# Recognition of an adenine-specific DNA methylase domain by a minibinder

The target was a protein from Lactobacillales containing an adenine-specific DNA methylase domain, and the sequence used may represent only part of it. The site was largely helical, with aromatic and aliphatic side chains lying among charged ones, and it included the amino terminus and a loop between helices. The binding outcomes and structures described here came from computational prediction rather than measurement.

Target sequence: MLKLMLDTEQRQDVFKKFLEVSTDMSKDWFNEYFQAEHADRKGFKQDFTPGSISRLLNDMTMDETTRLYYEPACGSGSLLIKAWYKMRNYQSPFSYDPRAYWYHAEELSDRAMPFLLFNMSIRGMNGVVLHGDVISREFHDVYFIRNDSSNYLAFSEVIVMPKTKTLMREYDIRKWV

Starting binder, 63 residues: MLSKERDAKTAKELVAFFEKLLAEASEEDADQYRILLQVLRDMGDALFNPEKYPLKFQLIANE

Backbone model:
């Protein structure tokens, strides 16, 4: 599935058809299908993980002026989508500009990765996805999610970033794995 | 009404596309395609059986 999400023509064709079936952009369509097999951590004892800390901070601080969103261990991006949808709703359709918002997601799961890319790209987001271990800072790849238009209905490009020292410094990457 | 039938046809086309990909997939990819297929089948079914899928795939009737 990841190769499909990295193929611009196939990805866009799938997105167009998918949106003919469902137009509800507020939902992560995939999340509940992952629940039994996605959980690396269980219950409230995991509230001190990077993901749980970020979600708590986002709940406490996010408002209509927020432009930057960071979520480590985001899975398929269910909370990232809720944040995106909230920001979308603060603006009118004529004043919302996807270029003004940046979504930084990090996720270890190979299983979740193509769905995270799906969810961000179909919504025309701008941001970055780090695929790897959030705690050790060892990453397989970095994806740039790019929509350089004012149109949130345009699908984002998904670009595999080169593995450079500059990228390591920018995103606190210790090692490529 | 006609849009529901068109949407159901589109869902069936997507299911057929991903079923072909699943048949040729490595085991690593097959799991991901099975998830996507289940979502698409449920979406198509929800067009005509929305009560089976409370709030997940339902459209709000507001007109």
């Amino acid at each position: 599935m990841l190769k499909l999400m990295l193929d611009t023509e196939q990805r866009q064709d799938v997105f167009k058809k998918f949106l003919e079936v469902s137009t509800d952009m507020s939902k992560d369509w995939f999340n509940e299908y992952f629940q039994a097999e996605h959980a690396d951590r269980k219950g409230f004892k995991q509230d001190f993980t990077p993901g749980s800390i970020s979600r708590l901070l986002n709940d406490m601080t996010m408002d209509e002026t927020t432009r930057l969103y960071y979520e480590p261990a985001c899975g398929s991006g269910s909370l990232l989508i809720k944040a995106w949808y909230k920001m979308r709703n603060y603006q009118s359709p004529f004043s919302y500009d996807p270029r003004a918002y940046w979504y930084h997601a990090e996720e270890l799961s190979d299983r979740a990765m193509p769905f995270l890319l799906f969810n961000m790209s179909i919504r025309g987001m701008n941001g970055v996805v780090l695929h790897g271990d959030v705690i050790s800072r060892e990453f397989h790849d970095v994806y740039f999610i790019r929509n350089d238009s004012s149109n949130y209905l345009a699908f984002s490009e998904v670009i595999v970033m080169p593995k450079t020292k500059t990228l390591m410094r920018e995103y606190d990457i210790r090692k490529w794995v | 009404m006609l849009s529901k039938e068109r949407d159901a046809k589109t869902a069936k086309e997507l299911v057929a596309f991903f079923e072909k990909l699943l048949a040729e997939a490595s085991e690593e990819d097959a799991d991901q395609y099975r998830i996507l297929l289940q979502v698409l089948r449920d979406m198509g079914d929800a067009l005509f059986n929305p009560e089976k899928y409370p709030l997940k795939f339902q459209l709000i009737a507001n007109e």

The binder's first helix lay along target Val14, Lys17, Phe18, Glu20 and Val21. Its second helix crossed target Met1 and an aromatic patch formed by Trp29, Phe30, Tyr33, Phe34 and Phe115, while its carboxy-terminal loop reached target Lys27. Every edit was made in the binder, and each design was compared with its parent, the best design up to that point.

## The first helix and the terminal loop

The edit T10H replaced a first-helix threonine that rested against target Lys17, Glu20 and Val21 and formed a hydrogen bond with the glutamate. Once it was made, the predicted interaction was undermined, and the starting design remained the parent. The variant could not be placed reliably on the target. A histidine ring may have been too bulky for a spot where threonine offered both a methyl group and a hydroxyl in little space.

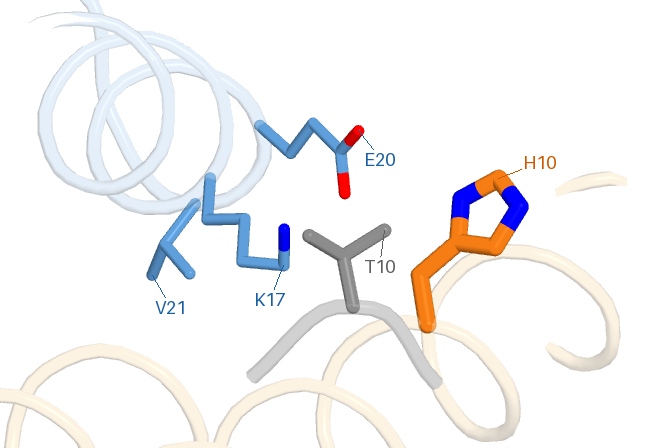
T10H is shown with the old side chain in gray, the new one in orange, and target Lys17, Glu20 and Val21 in blue. Throughout, dashed lines are the polar contacts of just the one model drawn; the discussion ignores those that don't recur across predictions.

In the terminal loop, F57V replaced a phenylalanine that only grazed target Lys27, Trp29 and Tyr33. As for this edit, the binder ended up binding worse in the prediction. No dependable bound structure emerged, and the faint original contacts did not readily explain the loss.

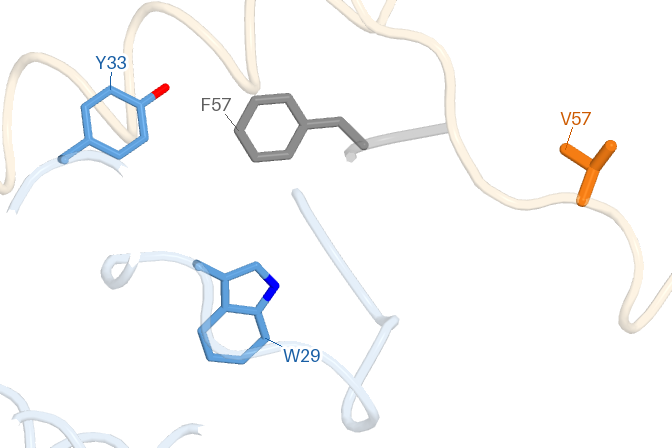
F57V is overlaid on the parent's pose beside target Trp29 and Tyr33.

F57I put isoleucine in place of the same lightly engaged ring. The computed effect was unfavorable for binding, and the binder's placement was again uncertain. Together, the two designs suggested that a branched aliphatic side chain could not supply the reach or flat face of phenylalanine near the target's aromatic residues.

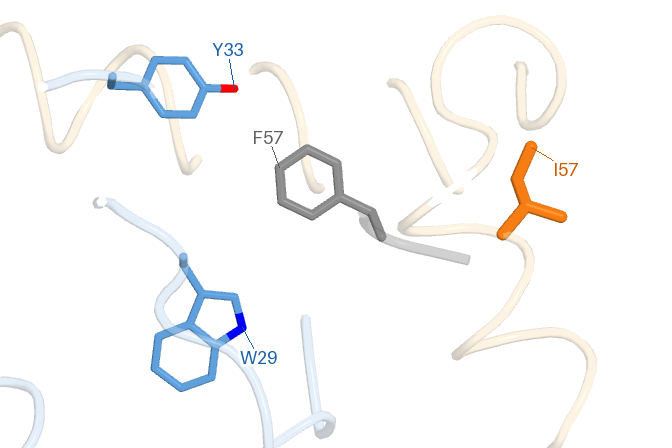
F57I is overlaid on the parent's pose beside target Trp29 and Tyr33.

## The nonpolar faces of the helices

The next design combined F18M and M43F. Binder Phe18 had leaned on target Leu4 and Val14, and binder Met43 on target Phe18, Val21 and Ser22. With these edits, the binder was predicted to hold the target less firmly. It had no well-defined position on the site. Both edits preserved nonpolar character, so shape probably mattered, although neither could be blamed individually.

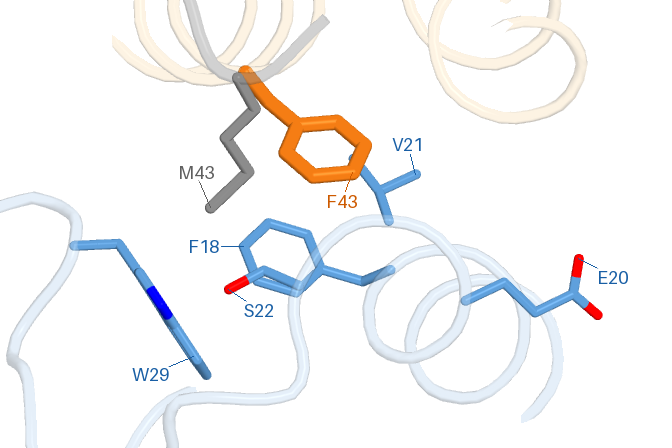
M43F is overlaid on the parent's pose among target Phe18, Glu20, Val21, Ser22 and Trp29.

I35Q changed a second-helix isoleucine that sat against target Phe34 and Phe115. Once glutamine was introduced, the modelled interaction was weakened. No trustworthy complex was obtained, but a plausible cause was the cost of drawing a polar amide out of water and setting it against phenyl rings.

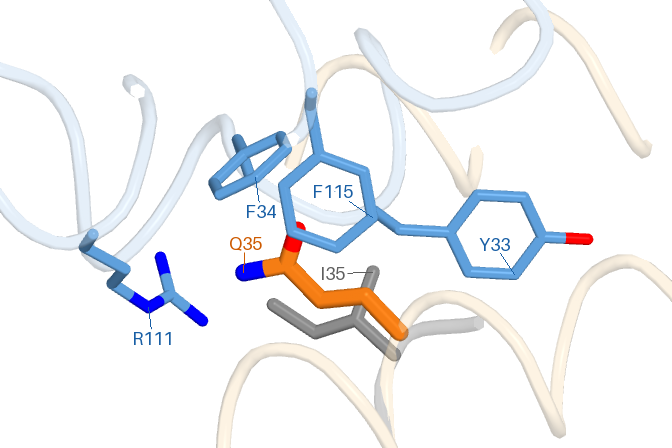
I35Q is overlaid on the parent's pose near target Tyr33, Phe34, Arg111 and Phe115.

## The loop beside target Lys27

L55G removed the side chain of a loop leucine whose backbone was hydrogen-bonded to target Lys27. The binder ended up with far better predicted binding, and this design became the parent. Gly55 itself only brushed target Asp24 and Lys27, but the backbone of binder Phe57 gained a hydrogen bond to target Ser22, and binder Val39 met target Phe18. Glycine allows backbone angles that other residues disfavor, which may have let the loop settle more comfortably.

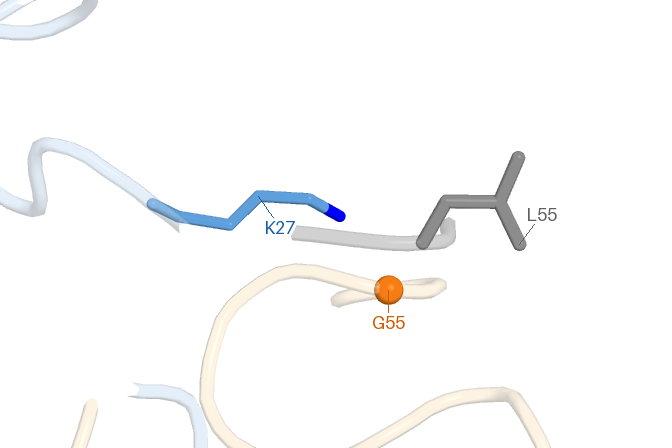
L55G is shown beside target Lys27.

R6N and G55L were then made together. Binder Arg6, in the first helix, had no lasting contact with the target, while Gly55 lay just within reach of target Asp24 and Lys27. The computed effect was strongly unfavorable, and no reliable bound arrangement remained. Since leucine and glycine had already been compared alone at position 55, the return of leucine was the likelier cause, though R6N may have contributed.

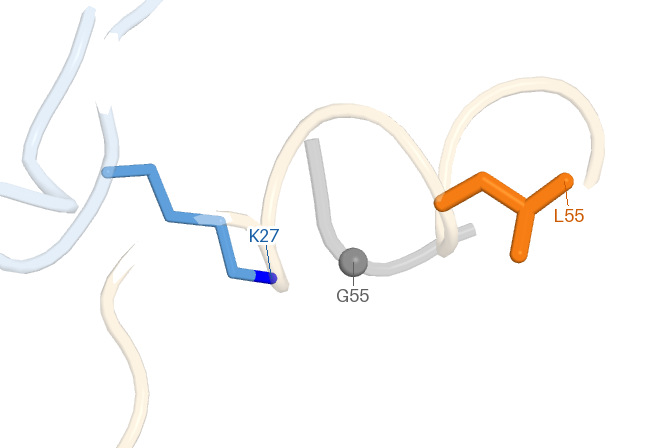
G55L is overlaid on the parent's pose beside target Lys27.

## The edge at target Glu20 and Val21

D7R and K9E reversed two charges in the first helix. Binder Asp7 had only skimmed target Glu20 and Val21, and binder Lys9 had no consistent partner on the target. With both edits, the binder was predicted to hold the target far more firmly, and the pair was carried forward alongside Gly55.

Arg7 now lay against target Val21, and binder Leu2 against target Glu20, while Glu9 stayed out of the interface. The contacts recently gained by binder Val39 and Phe57 disappeared. Replacing an acid near target Glu20 with a long, positive side chain could have helped both electrostatics and packing, but this design did not separate the two edits.

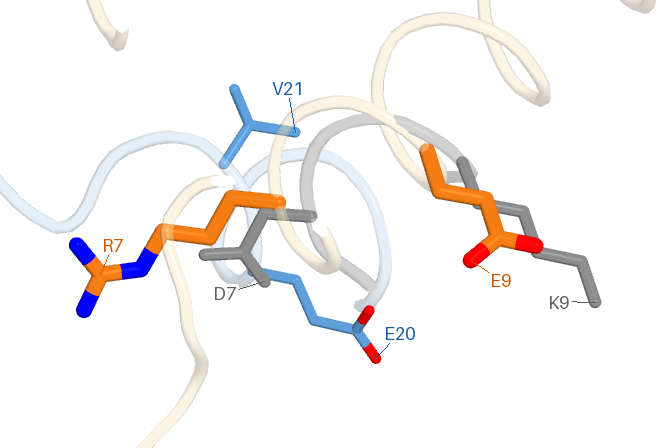
D7R and K9E are shown with target Glu20 and Val21.

R7N changed only the arginine that rested on target Val21. Once it was made, the predicted interaction was severely undermined. Asn7 formed a hydrogen bond to the backbone of target Glu20, but the packing against Val21 was gone, and binder Leu2 also lost its contact. Arginine's length, its charge or both therefore appeared to matter, and it was retained.

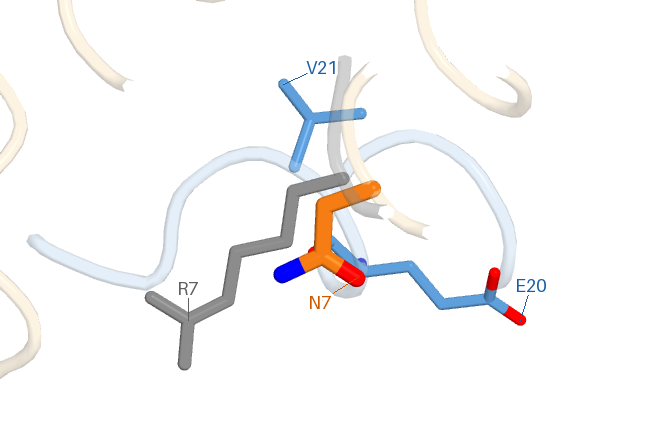
R7N is shown beside target Glu20 and Val21.

## The aromatic patch and the first-helix edge

L36K replaced a second-helix leucine nestled against target Met1 and Phe30. As for this edit, the binder ended up binding far worse in the model. It could not be positioned with any certainty, probably because the parent's arrangement would have buried a charged amino group in nonpolar surroundings.

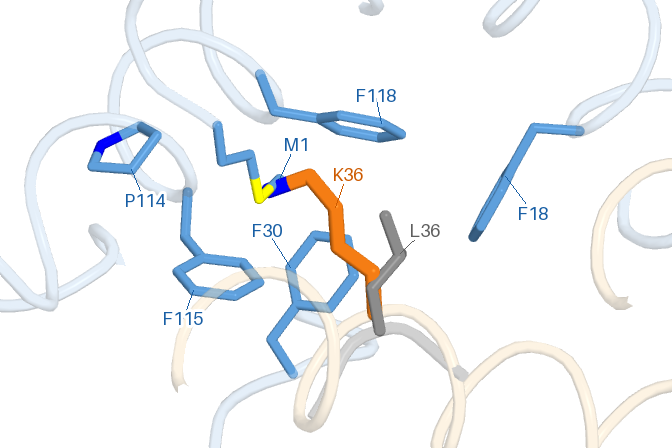
L36K is overlaid on the parent's pose among target Met1, Phe18, Phe30, Pro114, Phe115 and Phe118.

I35L exchanged the isoleucine against target Phe34 and Phe115 for its isomer. The predicted effect was roughly neutral for binding, and the parent was kept. Leu35 preserved those contacts and also reached target Phe30 and Tyr33, while binder Gln32 settled against target Arg111. Either isomer apparently covered the patch adequately, and the wider contact brought no clear benefit.

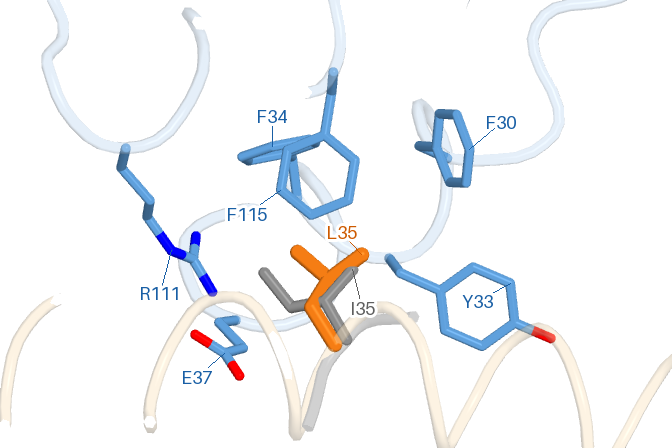
I35L is shown among target Phe30, Tyr33, Phe34, Glu37, Arg111 and Phe115.

Back in the first helix, R7L put leucine in place of the arginine lying on target Val21. With this edit, the binder was expected to hold the target less firmly. Leu7 touched target Glu20 instead, and binder Leu2 lost its own contact with that residue. Like asparagine, leucine was shorter than arginine and uncharged, and nonpolar character alone seemed insufficient here.

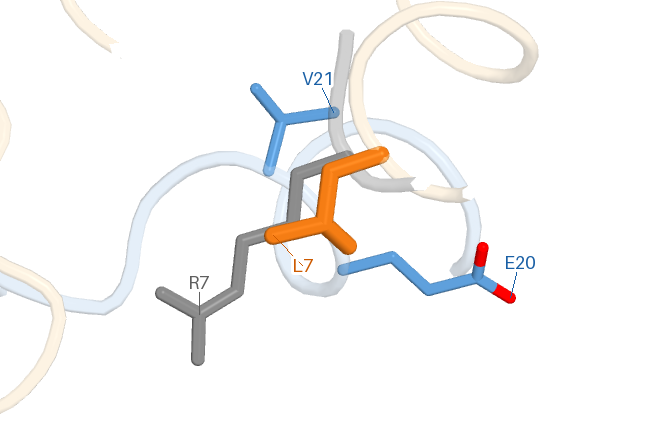
R7L is shown beside target Glu20 and Val21.

I35S placed a small, polar side chain where isoleucine had met target Phe34 and Phe115. Once it was made, the computed interaction was weakened. Ser35 formed a hydrogen bond to target Arg111, binder Gln32 leaned on the same arginine, and binder Asp31 no longer lay close to the like charge of target Glu37. These changes apparently did not repay the lost contact with the rings, in keeping with the result for glutamine.

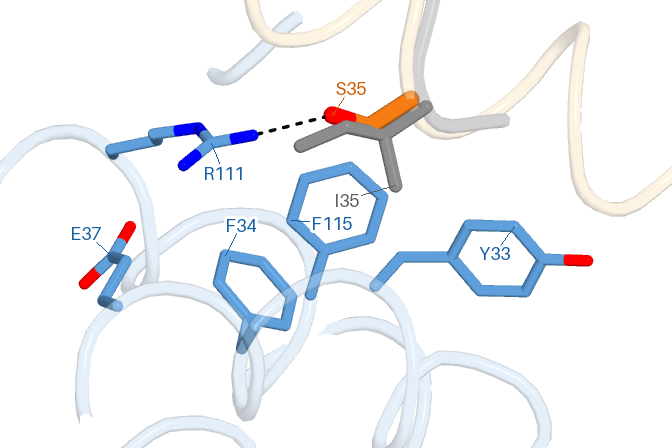
I35S is shown among target Tyr33, Phe34, Glu37, Arg111 and Phe115.

## The binder's tail

A61N altered an alanine near the end of the terminal loop that made no persistent contact with the target. The binder ended up with about the same predicted binding, and the edit was not carried forward. Asn61 was equally unengaged, which probably explained the tolerance.

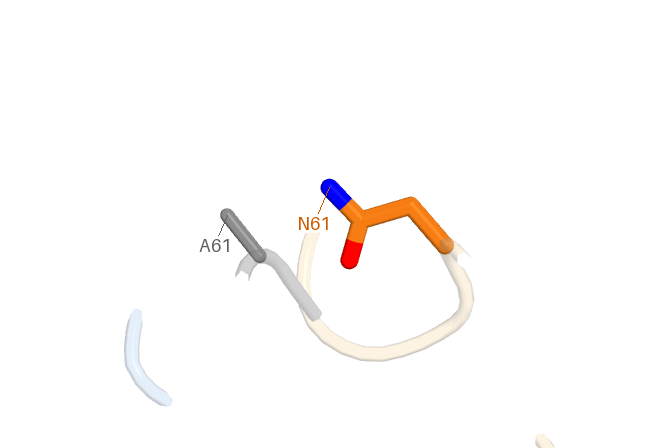
A61N is shown with the parent laid onto the new pose and no target residue near enough to draw.

L59N altered a nearby leucine that likewise had no regular partner on the target. The computed effect was favorable for binding, and this design became the parent. Asn59 made no lasting contact itself, but binder Glu63 gained a hydrogen bond to target Ser22. Binder Lys56 also recovered contacts seen in the starting design, a backbone hydrogen bond to target Lys27 and packing against target Tyr33. The benefit was presumably indirect, arising from a change in the loop's preferred shape.

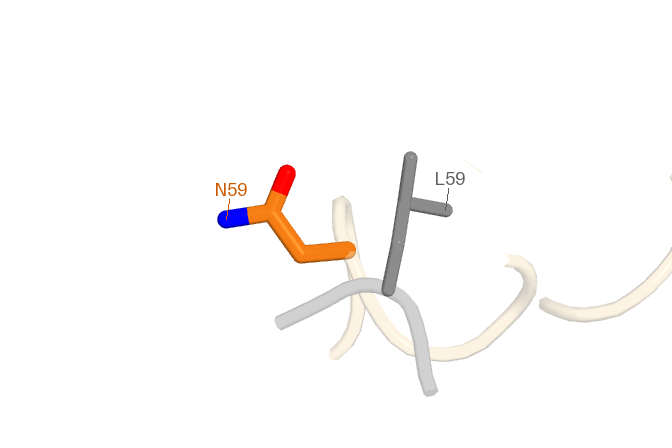
L59N is shown with no target residue near enough to draw.

## The surface around target Tyr33

L2V and D42K were combined in the next design. Binder Leu2, near the amino terminus, had touched target Glu20, and Asp42 in the second helix had rested on target Tyr33 and hydrogen-bonded to it. With these edits, the binder held the target about as firmly in the prediction, so the parent stayed.

Val2 still touched target Glu20, while Lys42 kept the hydrogen bond and added a salt bridge to target Glu32. Binder Gln38 gained a hydrogen bond to target Tyr33, and binder Met43 reached target Trp29. However, binder Lys56 left target Glu32 and Tyr33 and traded its backbone hydrogen bond to target Lys27 for simple packing. The gains and losses may have cancelled.

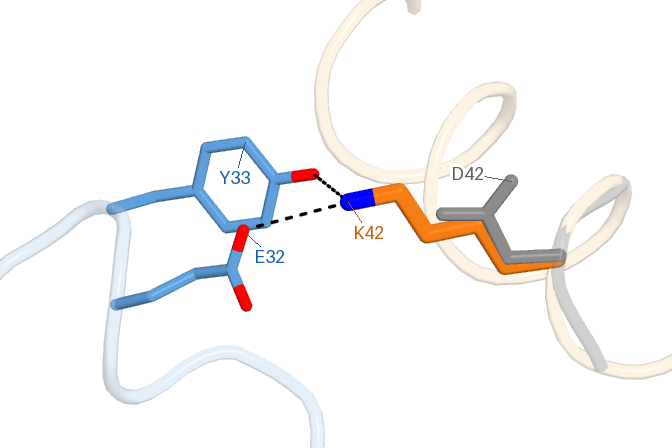
D42K is shown beside target Glu32 and Tyr33.

K56G removed the loop lysine that lay across target Glu32 and Tyr33 and bonded through its backbone to target Lys27. Once it was made, the modelled interaction was undermined. Gly56 had no stable contact, and binder Glu63 lost its hold on target Ser22 and the backbone of Thr23. The lysine probably served as an anchor that also positioned the rest of the tail.

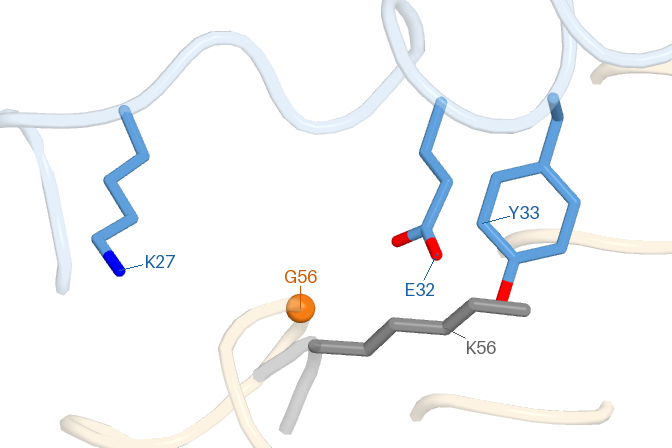
K56G is shown with target Lys27, Glu32 and Tyr33.

I35F and L47V were made together in the second helix, where Ile35 had contacted target Phe34 and Phe115 and Leu47 had only grazed target Val21. As for this pair, the binder was predicted to bind about as well as before, and neither edit was kept.

Phe35 retained the isoleucine's partners and extended to target Phe30, Tyr33, Glu37 and Arg111. Binder Phe17, Gln32 and Leu36 gained contacts with target Val14, Arg111 and Phe115, respectively. Meanwhile, binder Arg7 lost a hydrogen bond to the backbone of target Glu20, and binder Val39 and Met43 parted from target Trp29 and Ser22. The interface seemed to accommodate the ring by shifting, although the separate effects of the edits remained unknown.

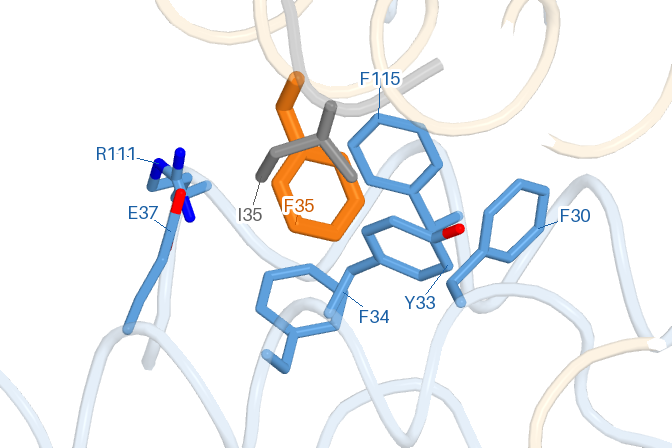
I35F is shown among target Phe30, Tyr33, Phe34, Glu37, Arg111 and Phe115.

## The interface as a whole

The best design of the series carried D7R, K9E, L55G and L59N. Its predicted binding was far better than that of the starting design, and its interface was modelled with confidence.

Final sequence: MLSKERRAETAKELVAFFEKLLAEASEEDADQYRILLQVLRDMGDALFNPEKYPGKFQNIANE

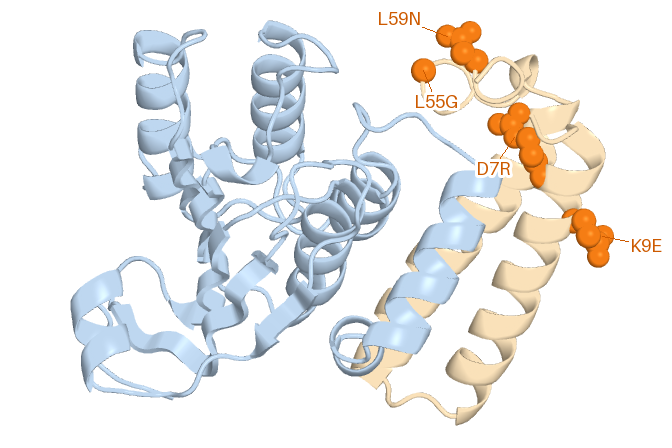
The final complex is shown with the target in pale blue, the binder in pale orange, and the side chains that differ from the start as orange spheres.

The predictions favored a binder with a nonpolar center, in which Leu14, Phe18, Ile35, Leu36, Val39, Leu40 and Met43 covered the target's hydrophobic surface. Position 35 accepted isoleucine or leucine, and phenylalanine when paired with L47V, whereas glutamine and serine were disfavored. Lysine at position 36 was strongly disfavored, and exchanging the side chains at positions 18 and 43 also carried a cost.

Around that center, the models favored compact threonine at binder position 10 over histidine, and long, positive arginine at position 7 over asparagine or leucine. Binder Asp29 and Tyr33 bonded to the backbone of target Met1, binder Asp31 formed a salt bridge with target Arg111, and binder Gln32 bonded to the backbone of target Asp110 and Arg111. Those polar positions were never varied, so their importance remained untested.

In the terminal loop, the predictions favored glycine at 55, lysine at 56, phenylalanine at 57 and asparagine at 59. They argued against leucine at 55, glycine at 56, and valine or isoleucine at 57. Added contacts alone did not reliably improve predicted binding, whereas residues that scarcely met the target sometimes did, probably by helping their neighbors to fit.